# Shaping a nanobody against a Bacteroidota HMA domain

The target is an HMA (heavy-metal-associated) domain-containing protein from Bacteroidota, possibly one domain of a longer chain. Its site runs from a helix, through a short loop, into a strand.

Target sequence: MKNFELMRTILLAMSILFLSANLRAEKTTISFETNAICGMCIDRIEEACYALQGVKNVDVDLEDKTVSVTFNDAKTSEEAIKMAVADAGYVAGNFAPNPISQESLPGCCGGKQGEKSGCSASEGKN

Starting nanobody: QVQLVESGGGLVQAEGSLRLSCLVSGDIFSTGIIGWYRQAPGKQREFVARIDSDDDTAYADSVRGRFTISKDNSKKTLYLQMGSLQPEDTAVYYCRLFGLGPYWGQGTQVTVSS

The predicted pose of the binder on its target:
């Protein structure tokens, strides 16, 4: 008699665990601070994020200095996204930019390359 | 060394359709993440769409539902099917392998008249 009630309790607990596992979201949206200041910064941050598998949407808000990323958390992670942005030379929340990458950015993106490689060198013949 | 050659641009009326092609020379087409950017007159370039090695796609909000990105690995060719075109879609369209440096090709001009 007691085995039936114990088995029902185990089955209910297993069902709850199964339902919880099935409720894991495949899409996650994160937001983090950045130091982006211009349209070229948007392009570079978007490219870094979209170079990762599973990134679905990237929004860079220059007024709020915020990057919002929607992604498949089975393919990538918040840490991978922030690292990609930091490796591109930008602040990504608590991730500091890679200093070599940051120095290689154009001056309008906070780098040292403003007069040599400038924003216009990669944008064509302006 | 990888070369990206865009084609298929032209003049089209509003609500019309075009299909852009990008031929990729090199061995990294099927394993890369590849997509499209565009640059309208007087604006910075912007992301349009990309497809990854698992055929997962991402689209800019301004084109979602109107444009379809696809690829043919046997032809090393990336496609952008553009439907319901509007004058604000007028731009030079660029094919891009993601992770490349700041280098861009010549692109293909798309002009949408009203």
């Amino acid at each position: 008699m007691k085995n039936f009630e114990l088995m029902r309790t185990i089955l209910l607990a297993m069902s709850i665990l199964f339902l919880s596992a099935n409720l894991r979201a495949e899409k996650t949206t994160i937001s983090f601070e950045t130091n982006a200041i211009c349209g070229m910064c948007i392009d570079r941050i978007e490219e870094a994020c979209y170079a990762l598998q599973g990134v679905k949407n990237v929004d860079v808000d220059l007024e709020d200095k915020t990057v919002s990323v929607t992604f498949n958390d089975a393919k990538t992670s918040e840490e991978a996204i922030k690292m990609a942005v930091a490796d591109a030379g930008y602040v990504a929340g608590n991730f500091a930019p890679n200093p070599i990458s940051q120095e290689s950015l154009p001056g309008c993106c906070g780098g040292k390359q403003g007069e040599k490689s400038g924003c216009s060198a990669s944008e064509g013949k302006n | 060394q990888v070369q990206l050659v865009e084609s298929g641009g032209g003049l089209v009326q509003a609500e019309g359709s075009l299909r852009l092609s990008c031929l990729v020379s090199g061995d990294i087409f099927s394993t890369g993440i590849i997509g499209w950017y565009r640059q309208a007159p007087g604006k910075q370039r912007e992301f349009v769409a990309r497809i990854d090695s698992d055929d997962d796609t991402a689209y800019a909000d301004s084109v979602r539902g109107r444009f379809t990105i696809s690829k043919d690995n046997s032809k090393k060719t990336l496609y952008l099917q553009m439907g319901s075109l509007q004058p604000e879609d007028t731009a030079v369209y660029y094919c891009r392998l993601f992770g490349l440096g700041p280098y861009w090709g010549q692109g293909t001009q798309v002009t949408v008249s009203s």

Structures and outcomes alike are computed, so a prediction rather than an assay judges each mutant. Numbering is sequential along each chain and follows no antibody scheme.

On the target, the helix carries M40, D43, R44, E47, Y50 and A51, the loop spans L52 to V55, and the strand begins at K56. K75 lies nearby in another loop. Each mutant is built from, and compared with, the parent sequence, meaning the best design so far.

## The CDRs against the target's helix and loops

The first mutant, D54->L, replaces a CDR2 aspartate that forms a salt bridge with target K75. Predicted binding is weaker. The complex cannot be placed with confidence, but leucine carries no charge, so loss of the ion pair is a likely cause.

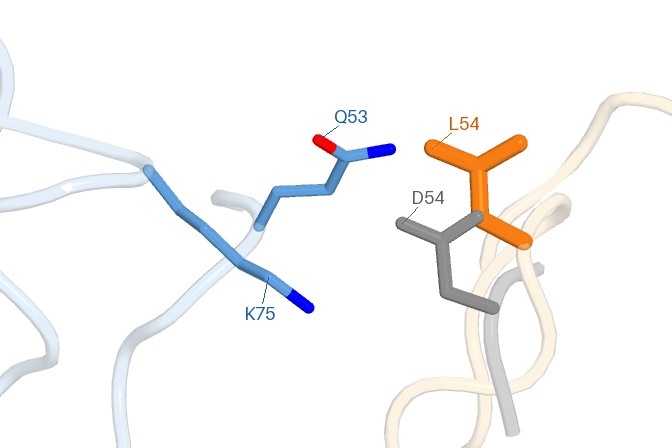
D54->L near target Q53 and K75, with the old side chain gray, the new one orange and target residues blue. Dashes in these pictures mark polar contacts in a single prediction; the discussion ignores those that don't recur across predictions.

Nearby in CDR2, D52->S alters a residue that rests against target Q53 and also pairs with K75. This mutant underperforms in silico. No reliable pose emerges, though a short, neutral serine would be expected to give up the attraction to the lysine.

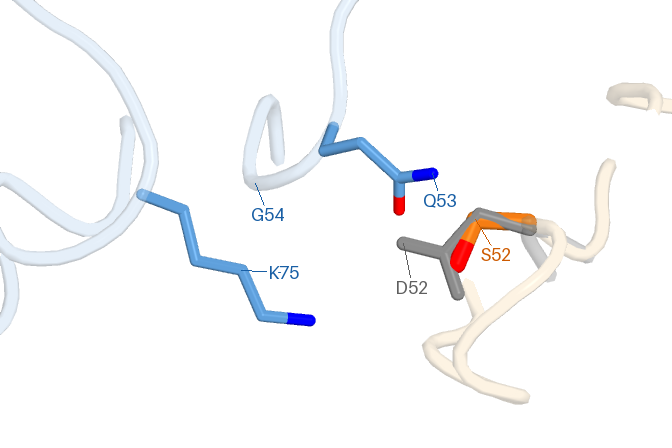
D52->S laid onto the parent's pose, beside target Q53, G54 and K75.

In CDR3, F98->V removes a ring that lies against E47, Y50 and A51 of the target helix. The result is weaker predicted binding, with no dependable arrangement of the two chains. Valine may lose the ring's contacts while offering nothing in exchange.

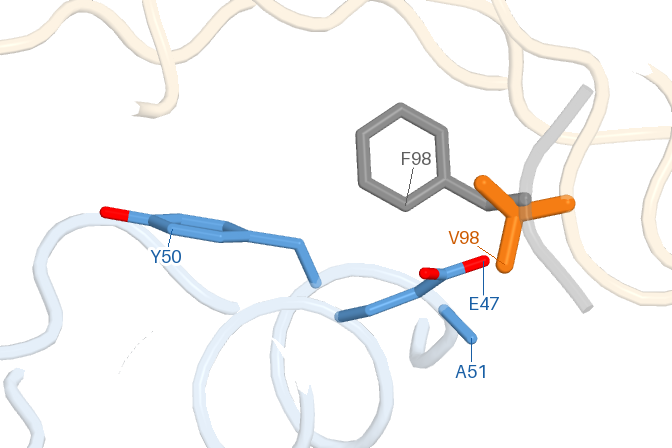
F98->V overlaid on the parent's pose, with target E47, Y50 and A51.

D54->N exchanges the CDR2 carboxylate that pairs with target K75 for an amide of similar size. Predicted binding is far weaker, and the pose is uncertain. Because the shape hardly changes, the comparison suggests that charge is what matters here. It does not explain why asparagine costs more than leucine.

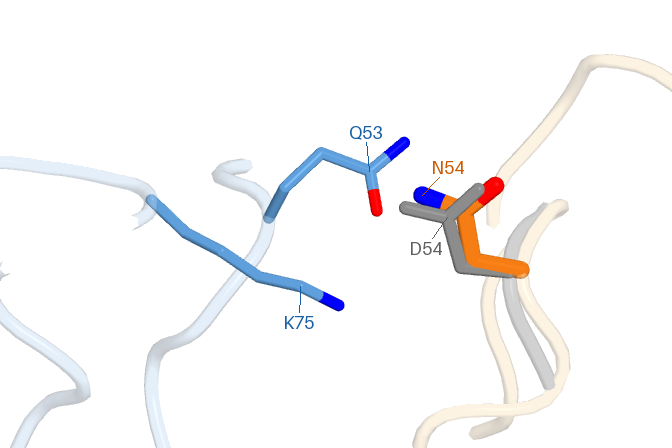
D54->N placed on the parent's pose, near target Q53 and K75.

With F98->W, a larger ring replaces the CDR3 phenylalanine that touches target E47, Y50 and A51. The mutant underperforms the parent sequence in silico. Its contacts cannot be read reliably, but added aromatic surface appears not to suit this position.

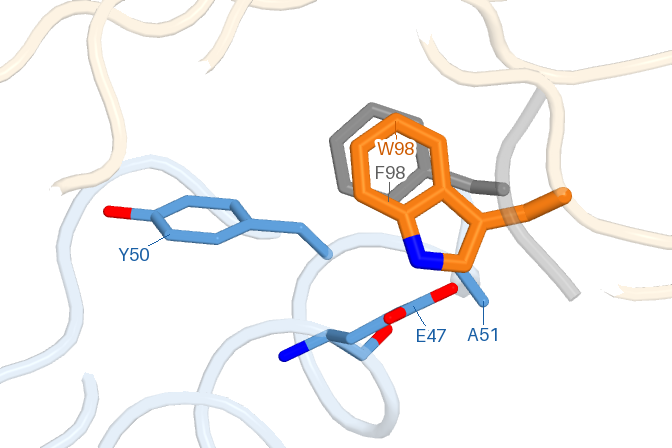
F98->W laid onto the parent's pose, beside target E47, Y50 and A51.

I33->L moves one methyl branch in a CDR1 residue that nestles against target A51, L52 and Q53. Predicted binding weakens, and the nanobody has no well-defined placement. Since the two side chains are similarly hydrophobic, shape probably matters where the target helix turns into the loop.

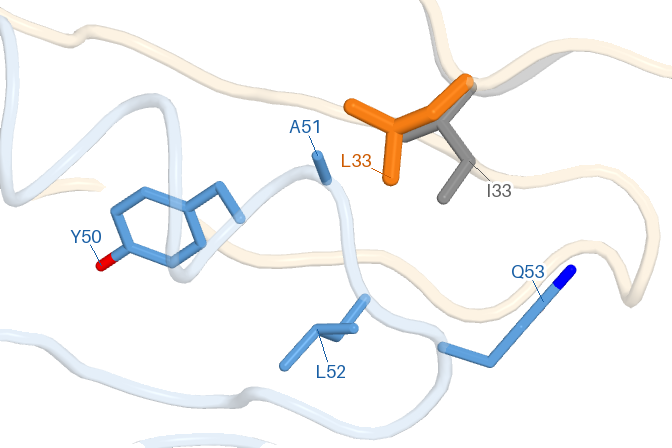
I33->L overlaid on the parent's pose, with target Y50, A51, L52 and Q53.

I33->L + D54->V + G99->D alters all three CDRs. In the parent sequence, I33 touches target A51 through Q53, D54 pairs with target K75, and G99 grazes target E47 and A51. The combination underperforms by a wide margin in silico and gives no trustworthy pose. It repeats one unfavorable change and removes a salt-bridging charge, so the effect of G99->D cannot be separated out.

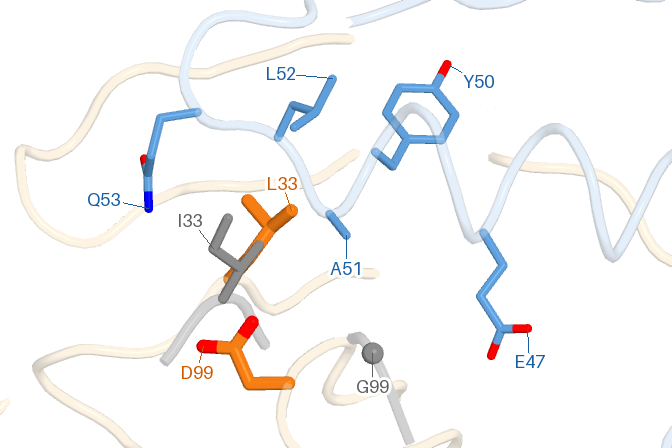
I33->L and G99->D near target E47, Y50, A51, L52 and Q53.

## CDR2 and the target backbone

R50->Y replaces a CDR2 arginine that hydrogen-bonds to the backbone of target Y50, L52 and V55 and leans on target Y50. Predicted binding is much weaker, so the starting nanobody remains the parent sequence. The pose is unresolved, but a rigid ring with one hydroxyl is unlikely to serve several backbone carbonyls as a flexible cation can.

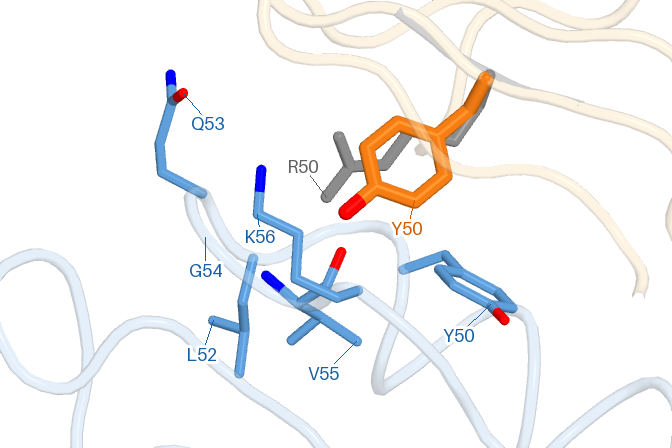
R50->Y placed on the parent's pose, beside target Y50 and L52 through K56.

The next mutant is D52->E + T57->N + P102->D. In CDR2, D52 contacts target Q53 and K75, while T57 only brushes target K56. P102, in CDR3, has no steady partner on the target. This mutant far outperforms the parent sequence in silico, and all three changes are carried forward.

Binder E52 keeps the old contacts and adds a hydrogen bond to the backbone of target G54, while binder N57 bonds through its own backbone to target K56. The framework engages too: Q44 meets target M40, R45 pairs with target E47, and E46 approaches the like-charged target D43. Meanwhile, binder I33 leaves target A51, R50 stops leaning on target Y50, and S53 loses a hydrogen bond to target Q53. Glutamate's longer reach may encourage this reseating, but no single change can be given the credit.

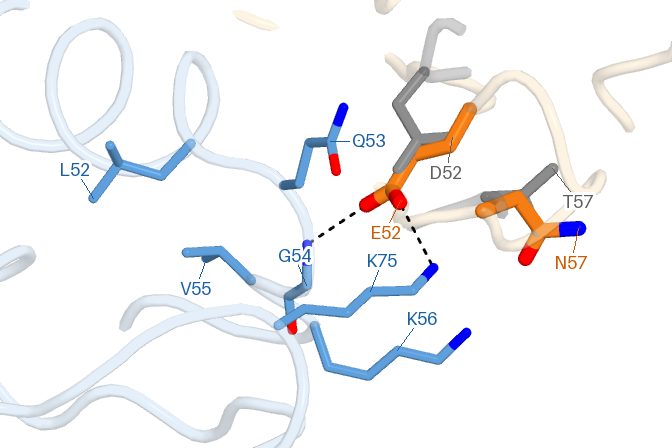
D52->E and T57->N with target L52 through K56 and K75.

R50->K substitutes another cation for the arginine bonded to the backbone of target Y50, L52 and V55. Predicted binding is stronger, and the mutant becomes the parent sequence. Lysine preserves those hydrogen bonds and restores packing against target Y50. Its compact ammonium group plausibly fits among the carbonyls more easily than arginine's broad guanidinium.

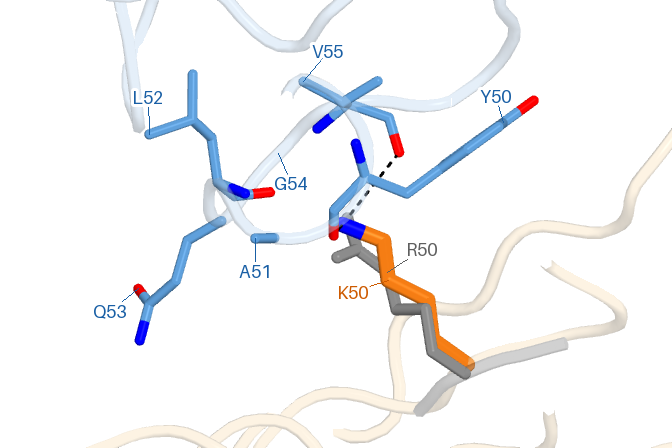
R50->K beside target Y50 through V55.

N57->T returns the original threonine to a CDR2 position whose backbone now bonds to target K56. Predicted binding is essentially unchanged, and the parent sequence keeps asparagine. Threonine makes the same backbone bond, which suggests that the earlier three-change gain owes more to D52->E, P102->D or both.

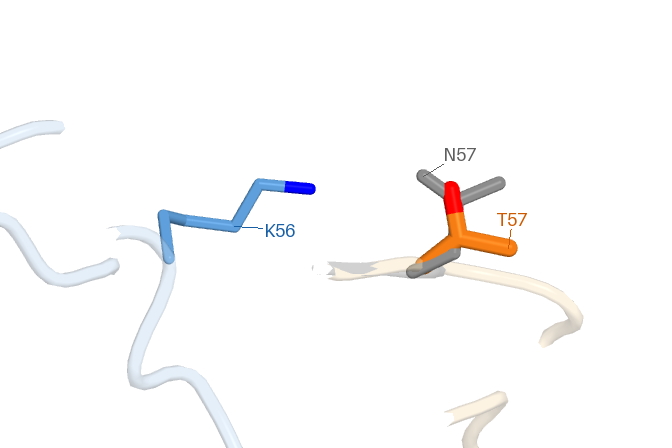
N57->T next to target K56.

N57->F puts an aromatic ring on that same binder residue, the backbone partner of target K56. In silico, the mutant underperforms. The hydrogen bond survives, so the contacts do not explain the loss. A bulky hydrophobic group may simply be poorly accommodated here.

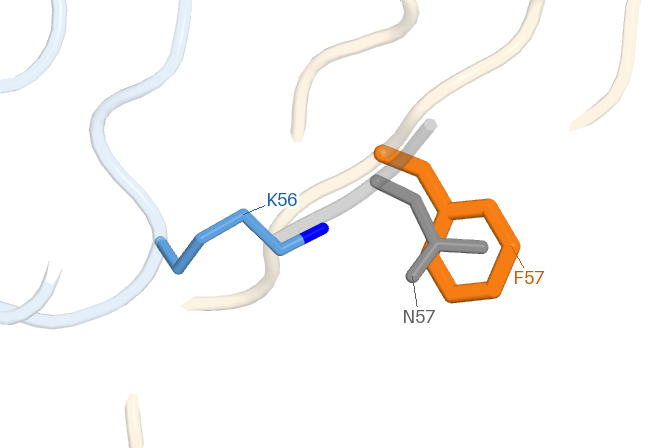
N57->F next to target K56.

## Around the end of the target helix

I33->T makes a CDR1 side chain smaller and more polar. In the current parent sequence, this isoleucine lies against target Q53. Weaker predicted binding follows. Threonine scarcely reaches Q53, and binder K50 loses its packing against target Y50. Taken with the leucine mutant, this suggests that both the bulk and the branching of isoleucine help seat the nanobody.

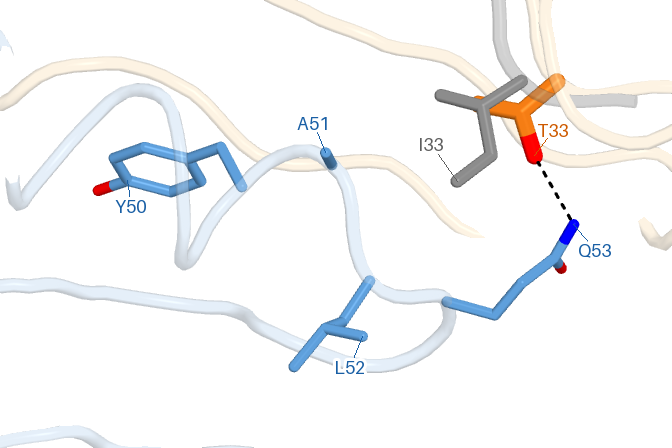
I33->T near target Y50, A51, L52 and Q53.

K50->L replaces the CDR2 lysine that both rests on target Y50 and bonds to the backbone of target Y50, L52 and V55. Predicted binding falls sharply. Leucine retains the packing, but its side chain can make none of the hydrogen bonds. Those polar contacts therefore appear to be the main contribution of this position, consistent with the tyrosine mutant.

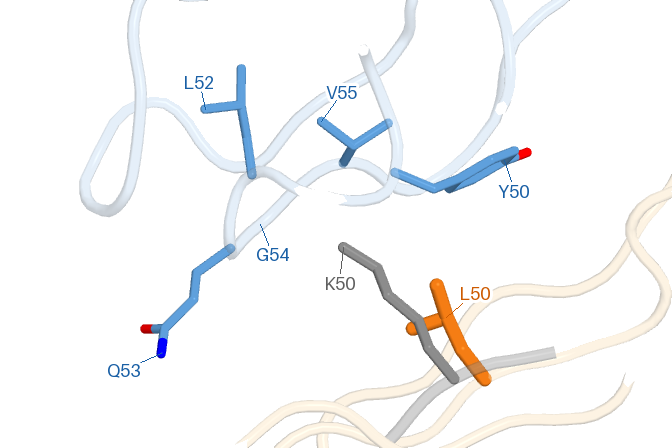
K50->L beside target Y50 and L52 through V55.

F98->D introduces a small acid in CDR3, where the ring by now packs only against target A51. The mutant outperforms the parent sequence in silico and takes its place. Aspartate hardly touches A51, so direct contacts do not account for the gain. One possibility is that this position is partly exposed and suits a charged group. Valine and tryptophan were tested in the starting nanobody, where the ring had more contacts, so their results are not directly comparable.

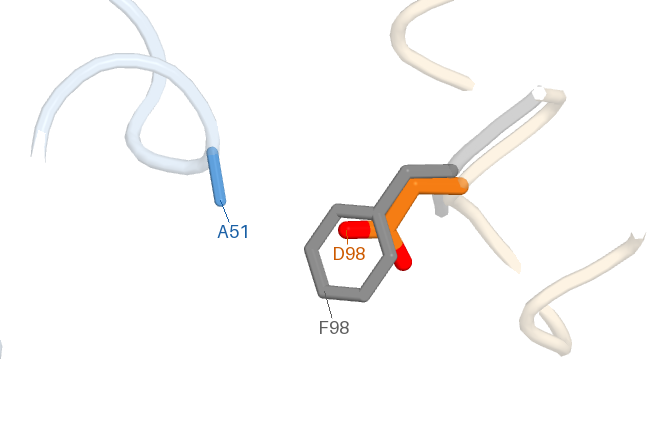
F98->D near target A51.

## Along the target's strand and helix

A58->R places a long cation where a CDR2 methyl group sits against target Y50 and K56. The mutant underperforms heavily in silico, and no convincing pose is found. Arginine probably crowds this spot, and it may also repel the target lysine.

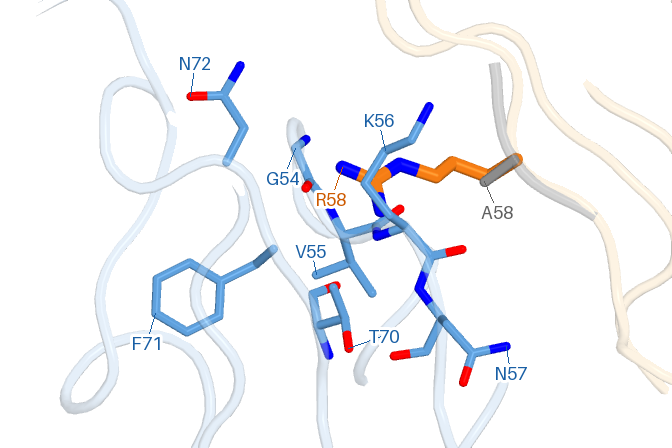
A58->R laid onto the parent's pose, with target G54 through N57 and T70 through N72.

N57->G strips the side chain from the binder residue whose backbone bonds to target K56. Predicted binding is far weaker. The bond disappears, leaving only a glancing contact. Binder D56 also loses its salt bridge to target K75, and framework Q44 and E46 no longer pack against target D43. New links from binder D55 to target K56 and from the backbone of binder Y59 to target Y50 do not compensate. Glycine's flexibility likely loosens a segment that asparagine, threonine and phenylalanine all hold in bonding position.

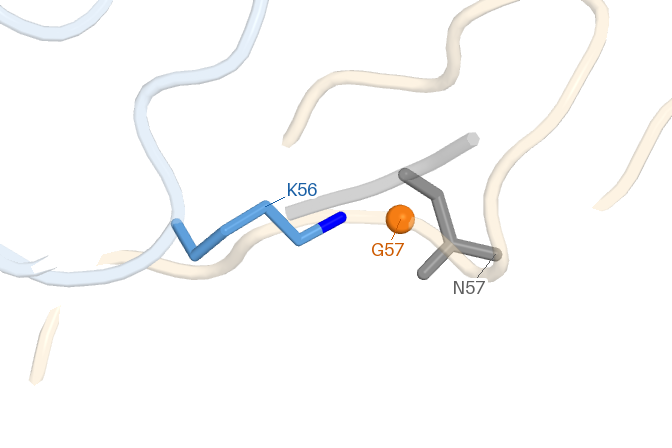
N57->G next to target K56.

D98->E lengthens by one methylene the CDR3 acid that just grazes target A51. The mutant performs about the same in silico, so aspartate stays. Glutamate does pack against A51, and the lack of benefit suggests that this contact counts for little once the position is acidic.

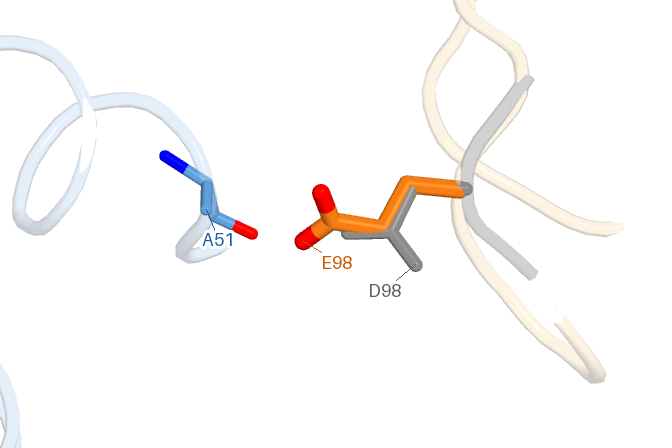
D98->E near target A51.

A58->E puts an acid in place of the CDR2 alanine tucked against target Y50 and K56. Much weaker predicted binding results. Glutamate packs against K56 and forms a salt bridge with it, but no longer rests on Y50. Binder S53 gains hydrogen bonds to target Q53, while framework Q44 shifts from target M40 and R44 to G39. Since large residues of either charge fare poorly at binder position 58, size is the likely problem, and a new ion pair does not appear to repay the disturbance elsewhere.

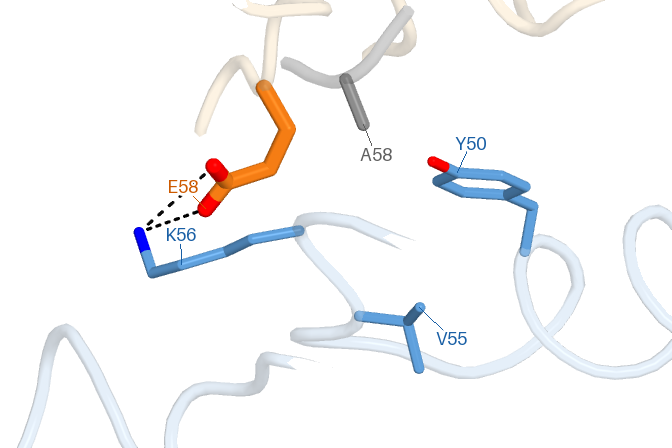
A58->E with target Y50, V55 and K56.

## The interface as a whole

The best design carries R50->K + D52->E + T57->N + F98->D + P102->D. Its predicted binding is far stronger than that of the starting nanobody, and its interface is modelled with confidence.

Final sequence: QVQLVESGGGLVQAEGSLRLSCLVSGDIFSTGIIGWYRQAPGKQREFVAKIESDDDNAYADSVRGRFTISKDNSKKTLYLQMGSLQPEDTAVYYCRLDGLGDYWGQGTQVTVSS

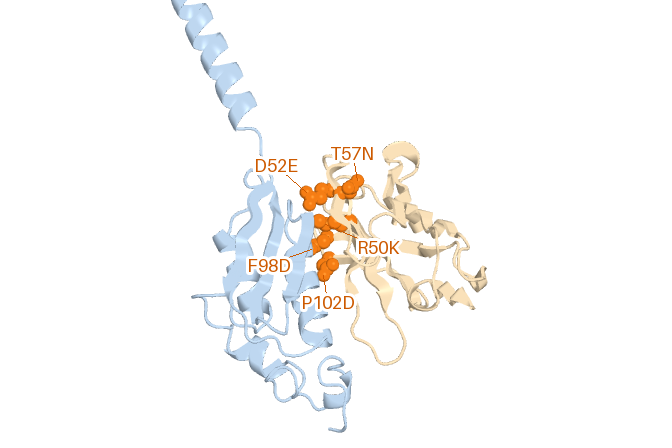
The whole final complex, with the target pale blue, the binder pale orange and side chains that differ from the start as orange spheres.

The predictions favor a binder centered on CDR2. Position 50 needs a cationic hydrogen-bond donor for the backbone of target Y50, L52 and V55, with lysine preferred to arginine. Binder acids E52, D54 and D56 gather around target K75, with E52 also reaching the backbone of target G54 and D56 pairing with target K56. Binder position 57 contributes through its backbone and accepts asparagine or threonine, while position 58 does best as a small alanine.

Outside CDR2, the predictions favor isoleucine at binder position 33, against target Q53, and either acid at position 98 in the improved design. The target helix is covered by binder Y37, R45 and R96 at target E47, binder F47 at target Y50, and binder Q44 at target M40, D43 and R44, although no mutant tests these residues directly.

The binder changes to avoid, on this computed evidence, are neutralizing position 52 or 54, placing leucine or tyrosine at 50, reshaping I33, using glycine or phenylalanine at 57, putting valine or tryptophan at 98, and installing a long side chain at 58, even one whose charge complements the target.